# Fitting a nanobody to a YlxR family protein

A lone histidine sits in a loop of the YlxR family protein from Rothia, amid a binding site that mixes small nonpolar side chains with charged ones. This protein is the target for a series of nanobody variants.

Target sequence: MRTCVGCRATEPAQVLTRVALQTVEGSTPAAVFDEQRTLGGRGAWIHPGKDCLDKALKKGAFNRAFRTRVTTDQLVIKT

Starting nanobody: QLQLVETGGGLVKPGGSLRLSCVVSGFTSSSSYMAWVRQAPGKELEWVSSIFIDVGKIRYEDSVKGRFTISTDNAKNTLYLQMSSLKPEDTAVYYCARMAHSDDDHDGHKYHWGQGTQVTVSS

The two are predicted to dock like this:
Amino acid sequence: MRTCVGCRATEPAQVLTRVALQTVEGSTPAAVFDEQRTLGGRGAWIHPGKDCLDKALKKGAFNRAFRTRVTTDQLVIKT
Amino acid sequence: QLQLVETGGGLVKPGGSLRLSCVVSGFTSSSSYMAWVRQAPGKELEWVSSIFIDVGKIRYEDSVKGRFTISTDNAKNTLYLQMSSLKPEDTAVYYCARMAHSDDDHDGHKYHWGQGTQVTVSS
């Protein structure tokens, strides 16, 4: 079971999308979607879709989940 | 006001197939998250499959992958679950569920459930 960082609902992990950090030397780490769950490190979990992503971005949920400042410009939902 | 009505359950032999339907009626907010969950005798509710209509994403519980297919007919407000290669372990009451997110400044969500349809897989 994992908790969505957008709406706080607890779901089986298979329902949610994993978000992980990519560390770039000399730069702020970037939060990226990890659809295949192959990236290491701390994960954040979120419902697919715009509603939960928008909520998480508005309240800085990824900075809190990763315990550091992260960029979120790569967290884009294709429609 | 919101109602979810499941149909299509029944008794089927192992290896058989069934298609469940869930008709959604009433005025709703534009939630795009729907799911099938099930409850086997003496067990807790188990998530089966989800569809996120706004982004076209579909998820399955591991034990049903390759056997079950979730789909929608938006023109008829209907959610489907096509079940194939049914096993006795699939015996359960199957529920259609829809999640509505609270749109205030607080975190939250609310599920709406149907009454369920019985699926029995037995020799």

All structures and shifts in binding here are computed, and none is confirmed by measurement. Numbering runs sequentially along each chain, without an antibody scheme. Substitutions are always in the nanobody, and each variant is compared with the reference, the best design so far.

## F52Q and K57R

Problem: What happens when CDR2 trades a ring for an amide, and lysine for arginine?

Solution: The variant comes out behind in the prediction. In the reference, F52 rests on target V15, H47 and P48, while K57 pairs with target E35. Losing the ring may cost nonpolar packing, but the variant has no reliable pose, and neither substitution is tested alone.

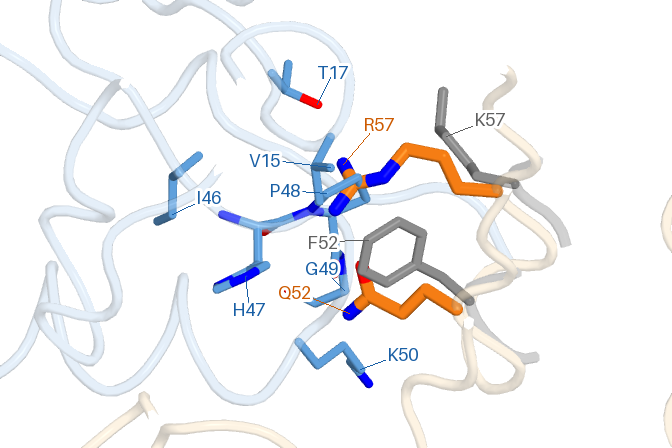
F52Q and K57R overlaid on the reference pose near target V15, H47 and P48, with old side chains gray, new ones orange and target residues blue. These views use one predicted model apiece and draw its polar contacts as dashes; the text follows the consensus of the predictions, so the two can differ.

## V55I

Problem: Does this CDR2 valine benefit from an extra carbon?

Solution: The prediction puts isoleucine behind. V55 lies against target P48 and G49. Space along that loop may be limited, although isoleucine cannot be placed with confidence.

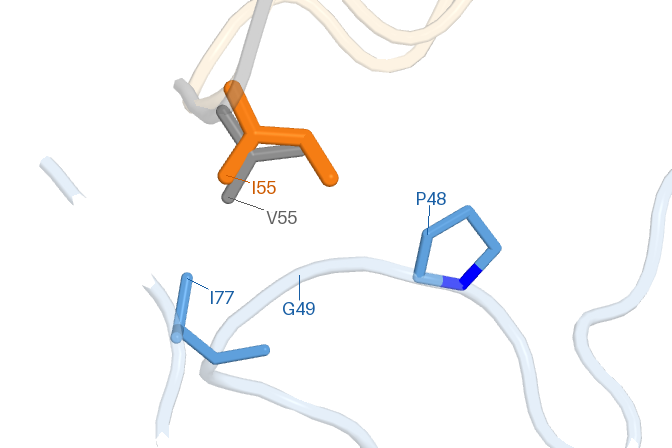
V55I beside target P48, G49 and I77.

## D54E

Problem: How does a longer acid fare in CDR2?

Solution: It falls behind in the prediction. D54 only grazes target G49 and K50, and the variant's pose is uncertain, so the contacts offer no explanation.

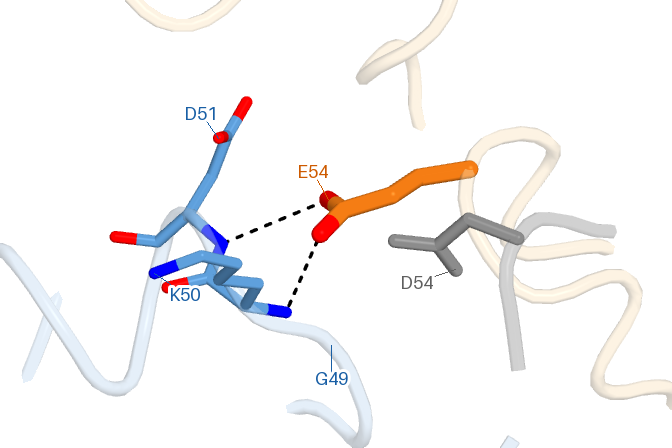
D54E near target G49, K50 and D51.

## R59E and D107G

Problem: What follows from reversing a CDR2 charge and removing one in CDR3?

Solution: The pair comes out behind, with no dependable modelled pose. R59 hydrogen-bonds to target T17 and the backbone of Q14, V15 and L16, and forms a salt bridge with target E35, which glutamate would probably repel. D107 touches target R8 and pairs with K59, using a side chain that glycine lacks. Either loss could matter.

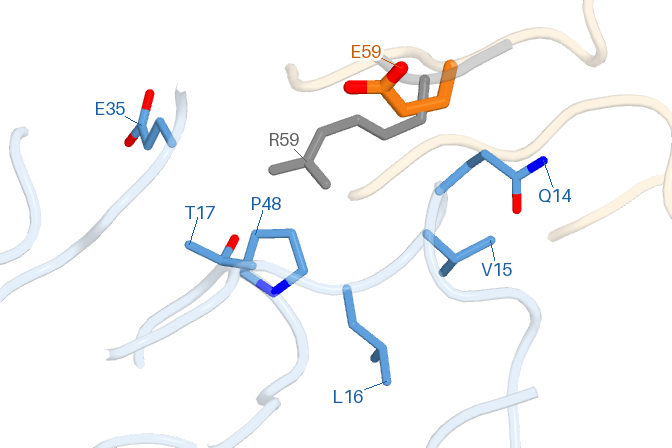
R59E among target Q14 through T17 and E35.

## Y33H and V55N

Problem: How do histidine in CDR1 and asparagine in CDR2 compare with the reference?

Solution: Together they land behind in the prediction. Y33 leans on target V15, and V55 on target P48 and G49. More polar replacements may suit these surfaces less well, but their placement is unresolved.

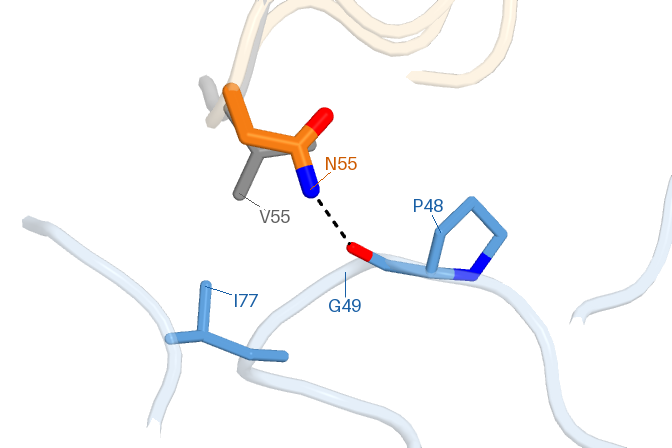
V55N alongside target P48, G49 and I77.

## K57P

Problem: What does proline do at this CDR2 position?

Solution: It leaves the variant behind in the prediction, without a trustworthy pose. Proline cannot reproduce the salt bridge from K57 to target E35, and it may also distort the nanobody's backbone.

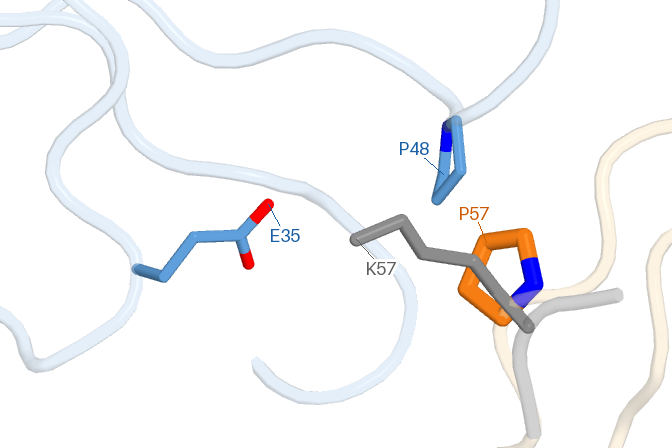
K57P overlaid on the reference pose near target E35 and P48.

## R59F

Problem: Is an aromatic ring preferable to arginine in CDR2?

Solution: Phenylalanine comes out behind in the prediction. Its position is unclear, but it can supply neither arginine's hydrogen bonds to target Q14 through T17 nor a charge to pair with E35. A need for that polar network would also fit the R59E result.

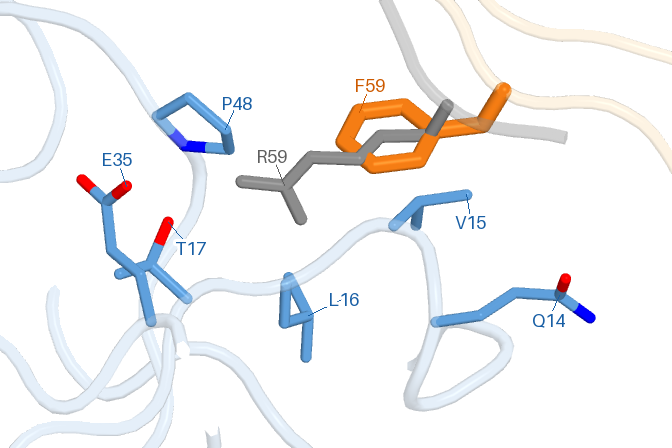
R59F among target Q14 through T17 and E35.

## M99L and H106I

Problem: What comes of putting two branched, nonpolar side chains into CDR3?

Solution: The variant comes out ahead in the prediction and becomes the reference. M99 touches target H47, whereas L99 meets target A9. H106 has no consistent partner, but I106 rests against target K59 and makes a backbone hydrogen bond to K55. Nanobody Y33 also gains contact with target E11. Lysine's hydrocarbon stem plausibly suits isoleucine, though the credit cannot be divided between the substitutions.

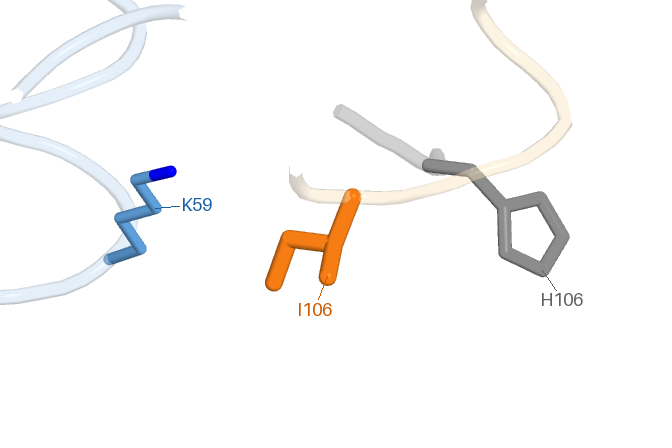
H106I next to target K59.

## H101F

Problem: Does it matter which ring occupies this CDR3 position?

Solution: The prediction places phenylalanine ahead, and it is carried forward. H101 contacts only target C7, while F101 also reaches target D51, C52 and K55. The larger, less polar ring seems to fill the space between loop and helix, outweighing the contacts that nanobody Y33 and V55 lose with target E11 and P48, respectively.

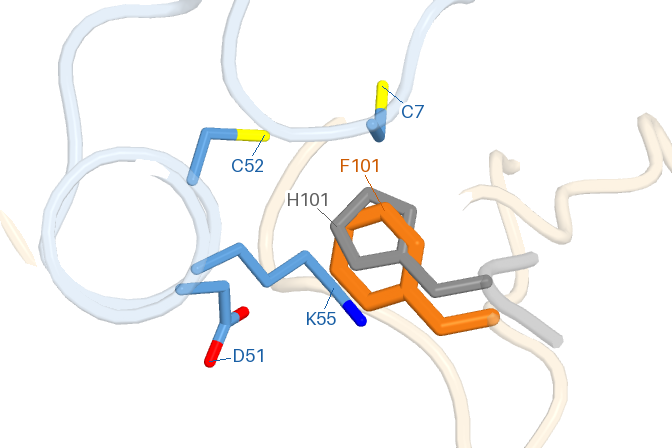
H101F amid target C7, D51, C52 and K55.

## Y111R

Problem: How does a positive charge fare near the end of CDR3?

Solution: Arginine moves ahead in the prediction and joins the reference. Tyrosine's hydrogen bond to target E11 gives way to a salt bridge, plus a hydrogen bond to the backbone of target T10. Arginine's broad, charged tip can serve both partners, which likely explains the gain. Elsewhere, nanobody Y33, V55 and S102 pick up contacts with target H47, P48 and K55, respectively.

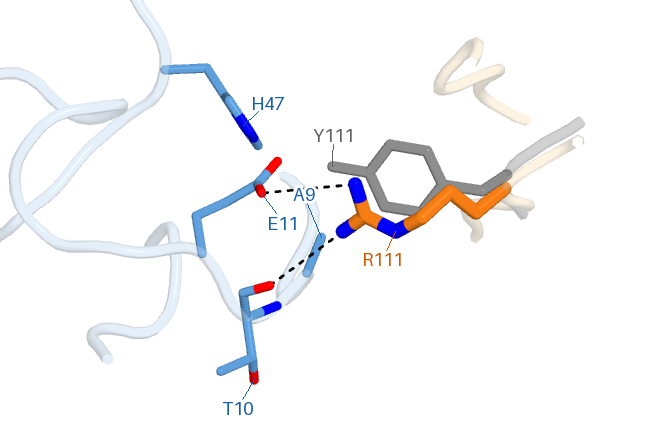
Y111R near target A9, T10, E11 and H47.

## S50T and R111K

Problem: What is the effect of two conservative substitutions, in CDR2 and CDR3?

Solution: The variant drops far behind in the prediction. T50, like serine, merely brushes target V15, but K111 loses arginine's hold on target T10 and E11. Nanobody D54, F101 and I106 also shed contacts, although Y33 gains a hydrogen bond to target H47. Charge alone may be insufficient at position 111, but T50 could share the blame.

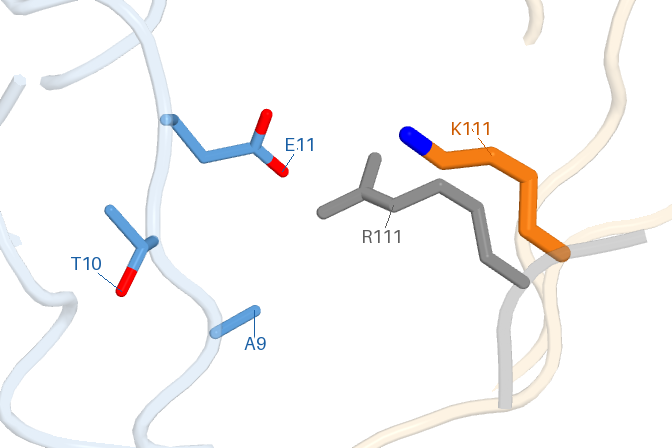
R111K beside target A9, T10 and E11.

## D54N and F101I

Problem: What if a CDR2 acid becomes neutral and a CDR3 ring becomes a branched chain?

Solution: This pair comes out behind in the prediction. N54 removes a like-charge encounter with target D51 but loses the hydrogen bond that D54 now makes to the backbone of target K50. I101 keeps target C7, C52 and K55 but misses D51. Either loss may outweigh a new backbone hydrogen bond from nanobody I106 to target K59.

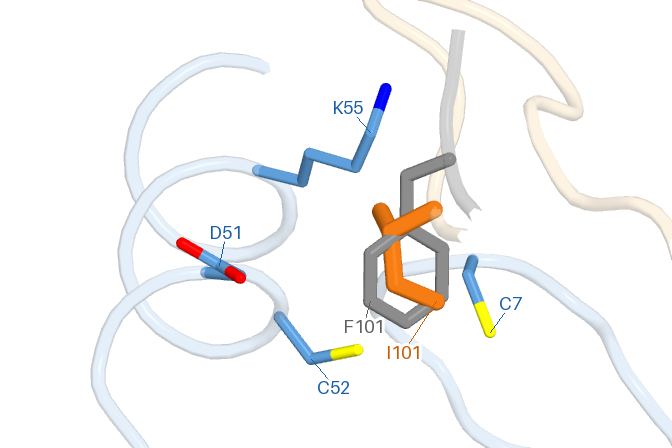
F101I amid target C7, D51, C52 and K55.

## S50D

Problem: How does an acid do at the start of CDR2?

Solution: The prediction puts it far behind. S50 makes only glancing contact with target V15. Burying a charge near that valine could be costly, but no credible pose is available to support the idea.

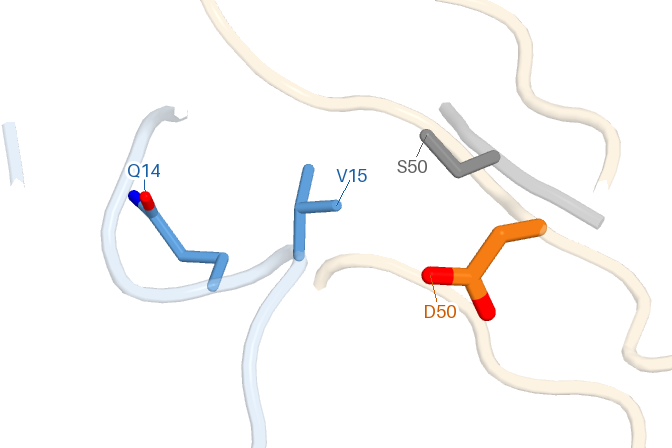
S50D near target Q14 and V15.

## F52N and I106D

Problem: What happens when hydrophobic residues in CDR2 and CDR3 turn polar?

Solution: The variant ends up far behind in the prediction, its pose undetermined. In the reference, F52 covers target H47 and P48, and I106 lies along target K55 and K59. Both patches probably lose nonpolar packing.

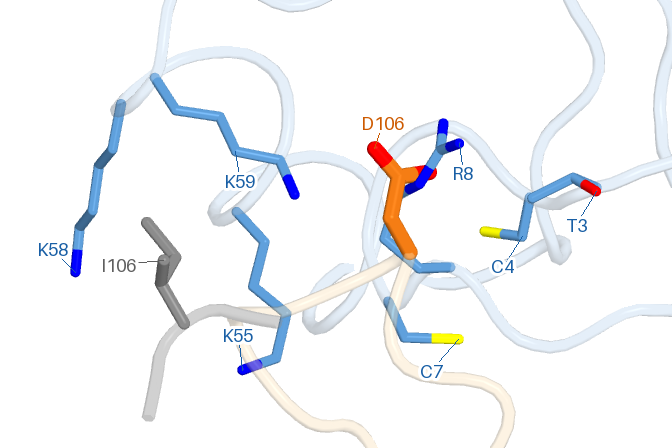
I106D overlaid on the reference pose near target R8, K55, K58 and K59.

## S31N and I58T

Problem: Where do an amide in CDR1 and a hydroxyl in CDR2 leave the design?

Solution: It comes out ahead in the prediction, and both substitutions are kept. N31 settles against target D51, which serine hardly reaches. Neither I58 nor T58 engages the target consistently. Nanobody Y33 gains target G49, while V55 loses target P48 and S102 loses its hydrogen bond to target K55. The longer reach of N31 may help, but these mixed changes leave the cause open.

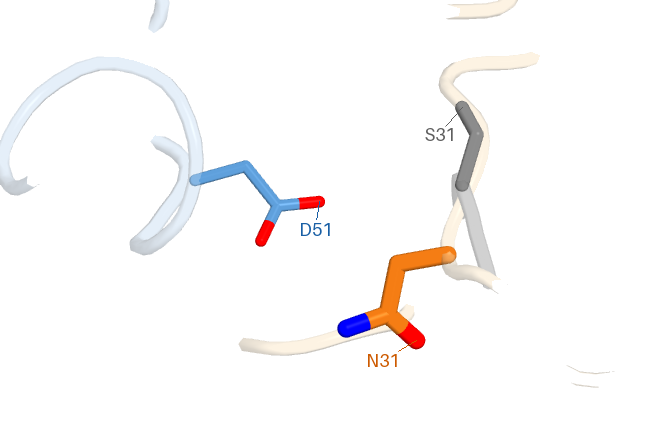
S31N next to target D51.

## L99Y and I106D

Problem: How does CDR3 respond to a tyrosine and an aspartate?

Solution: The prediction leaves this variant far behind. Y99 gives up leucine's contact with target A9 and finds no stable replacement. D106 forms a salt bridge with target K59 but forfeits isoleucine's packing along K55, K58 and K59. Nanobody Y33 also shifts from target G49 and C52 to E11. The new bridge apparently cannot offset the combined losses.

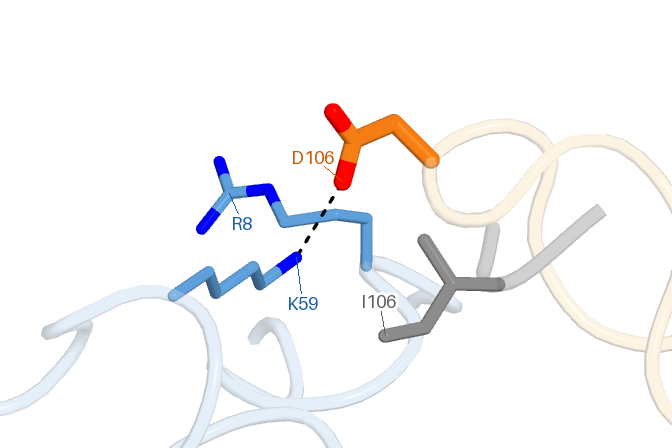
I106D near target R8 and K59, with the reference nanobody overlaid on the variant's pose.

## What this target wants

The best design carries S31N, I58T, M99L, H101F, H106I and Y111R. It comes out far ahead of the start in the prediction, and its interface is modelled with moderate confidence.

Best design: QLQLVETGGGLVKPGGSLRLSCVVSGFTSSNSYMAWVRQAPGKELEWVSSIFIDVGKTRYEDSVKGRFTISTDNAKNTLYLQMSSLKPEDTAVYYCARLAFSDDDIDGHKRHWGQGTQVTVSS

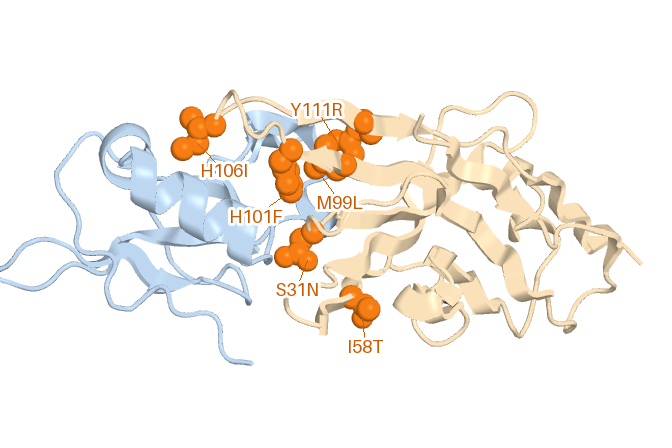
The whole complex, with the target pale blue, the nanobody pale orange and side chains that differ from the start as orange spheres.

The predictions favor two arginine anchors: R59 for target E35, T17 and the neighboring backbone, and R111 for target T10 and E11. They also favor phenylalanine at nanobody position 101, against target C7 and the helix bearing C52. Single substitutions support all three choices.

Nonpolar packing carries much of the remaining modelled interface. Nanobody W47 and F52 flank target V15, a compact V55 meets target G49, L99 touches target A9, and I106 lies along the target's lysines. The evidence for F52, L99 and I106 comes from paired substitutions, and W47 is never varied. Nanobody Y33 and D54 add hydrogen bonds to the target's backbone, while D107 pairs with target K59.

In the nanobody, the predictions argue against aspartate at 50, glutamate at 54, isoleucine at 55 and proline at 57. With less certainty, they also disfavor polar replacements at 52 and 106, and treating lysine as a stand-in for arginine at 111.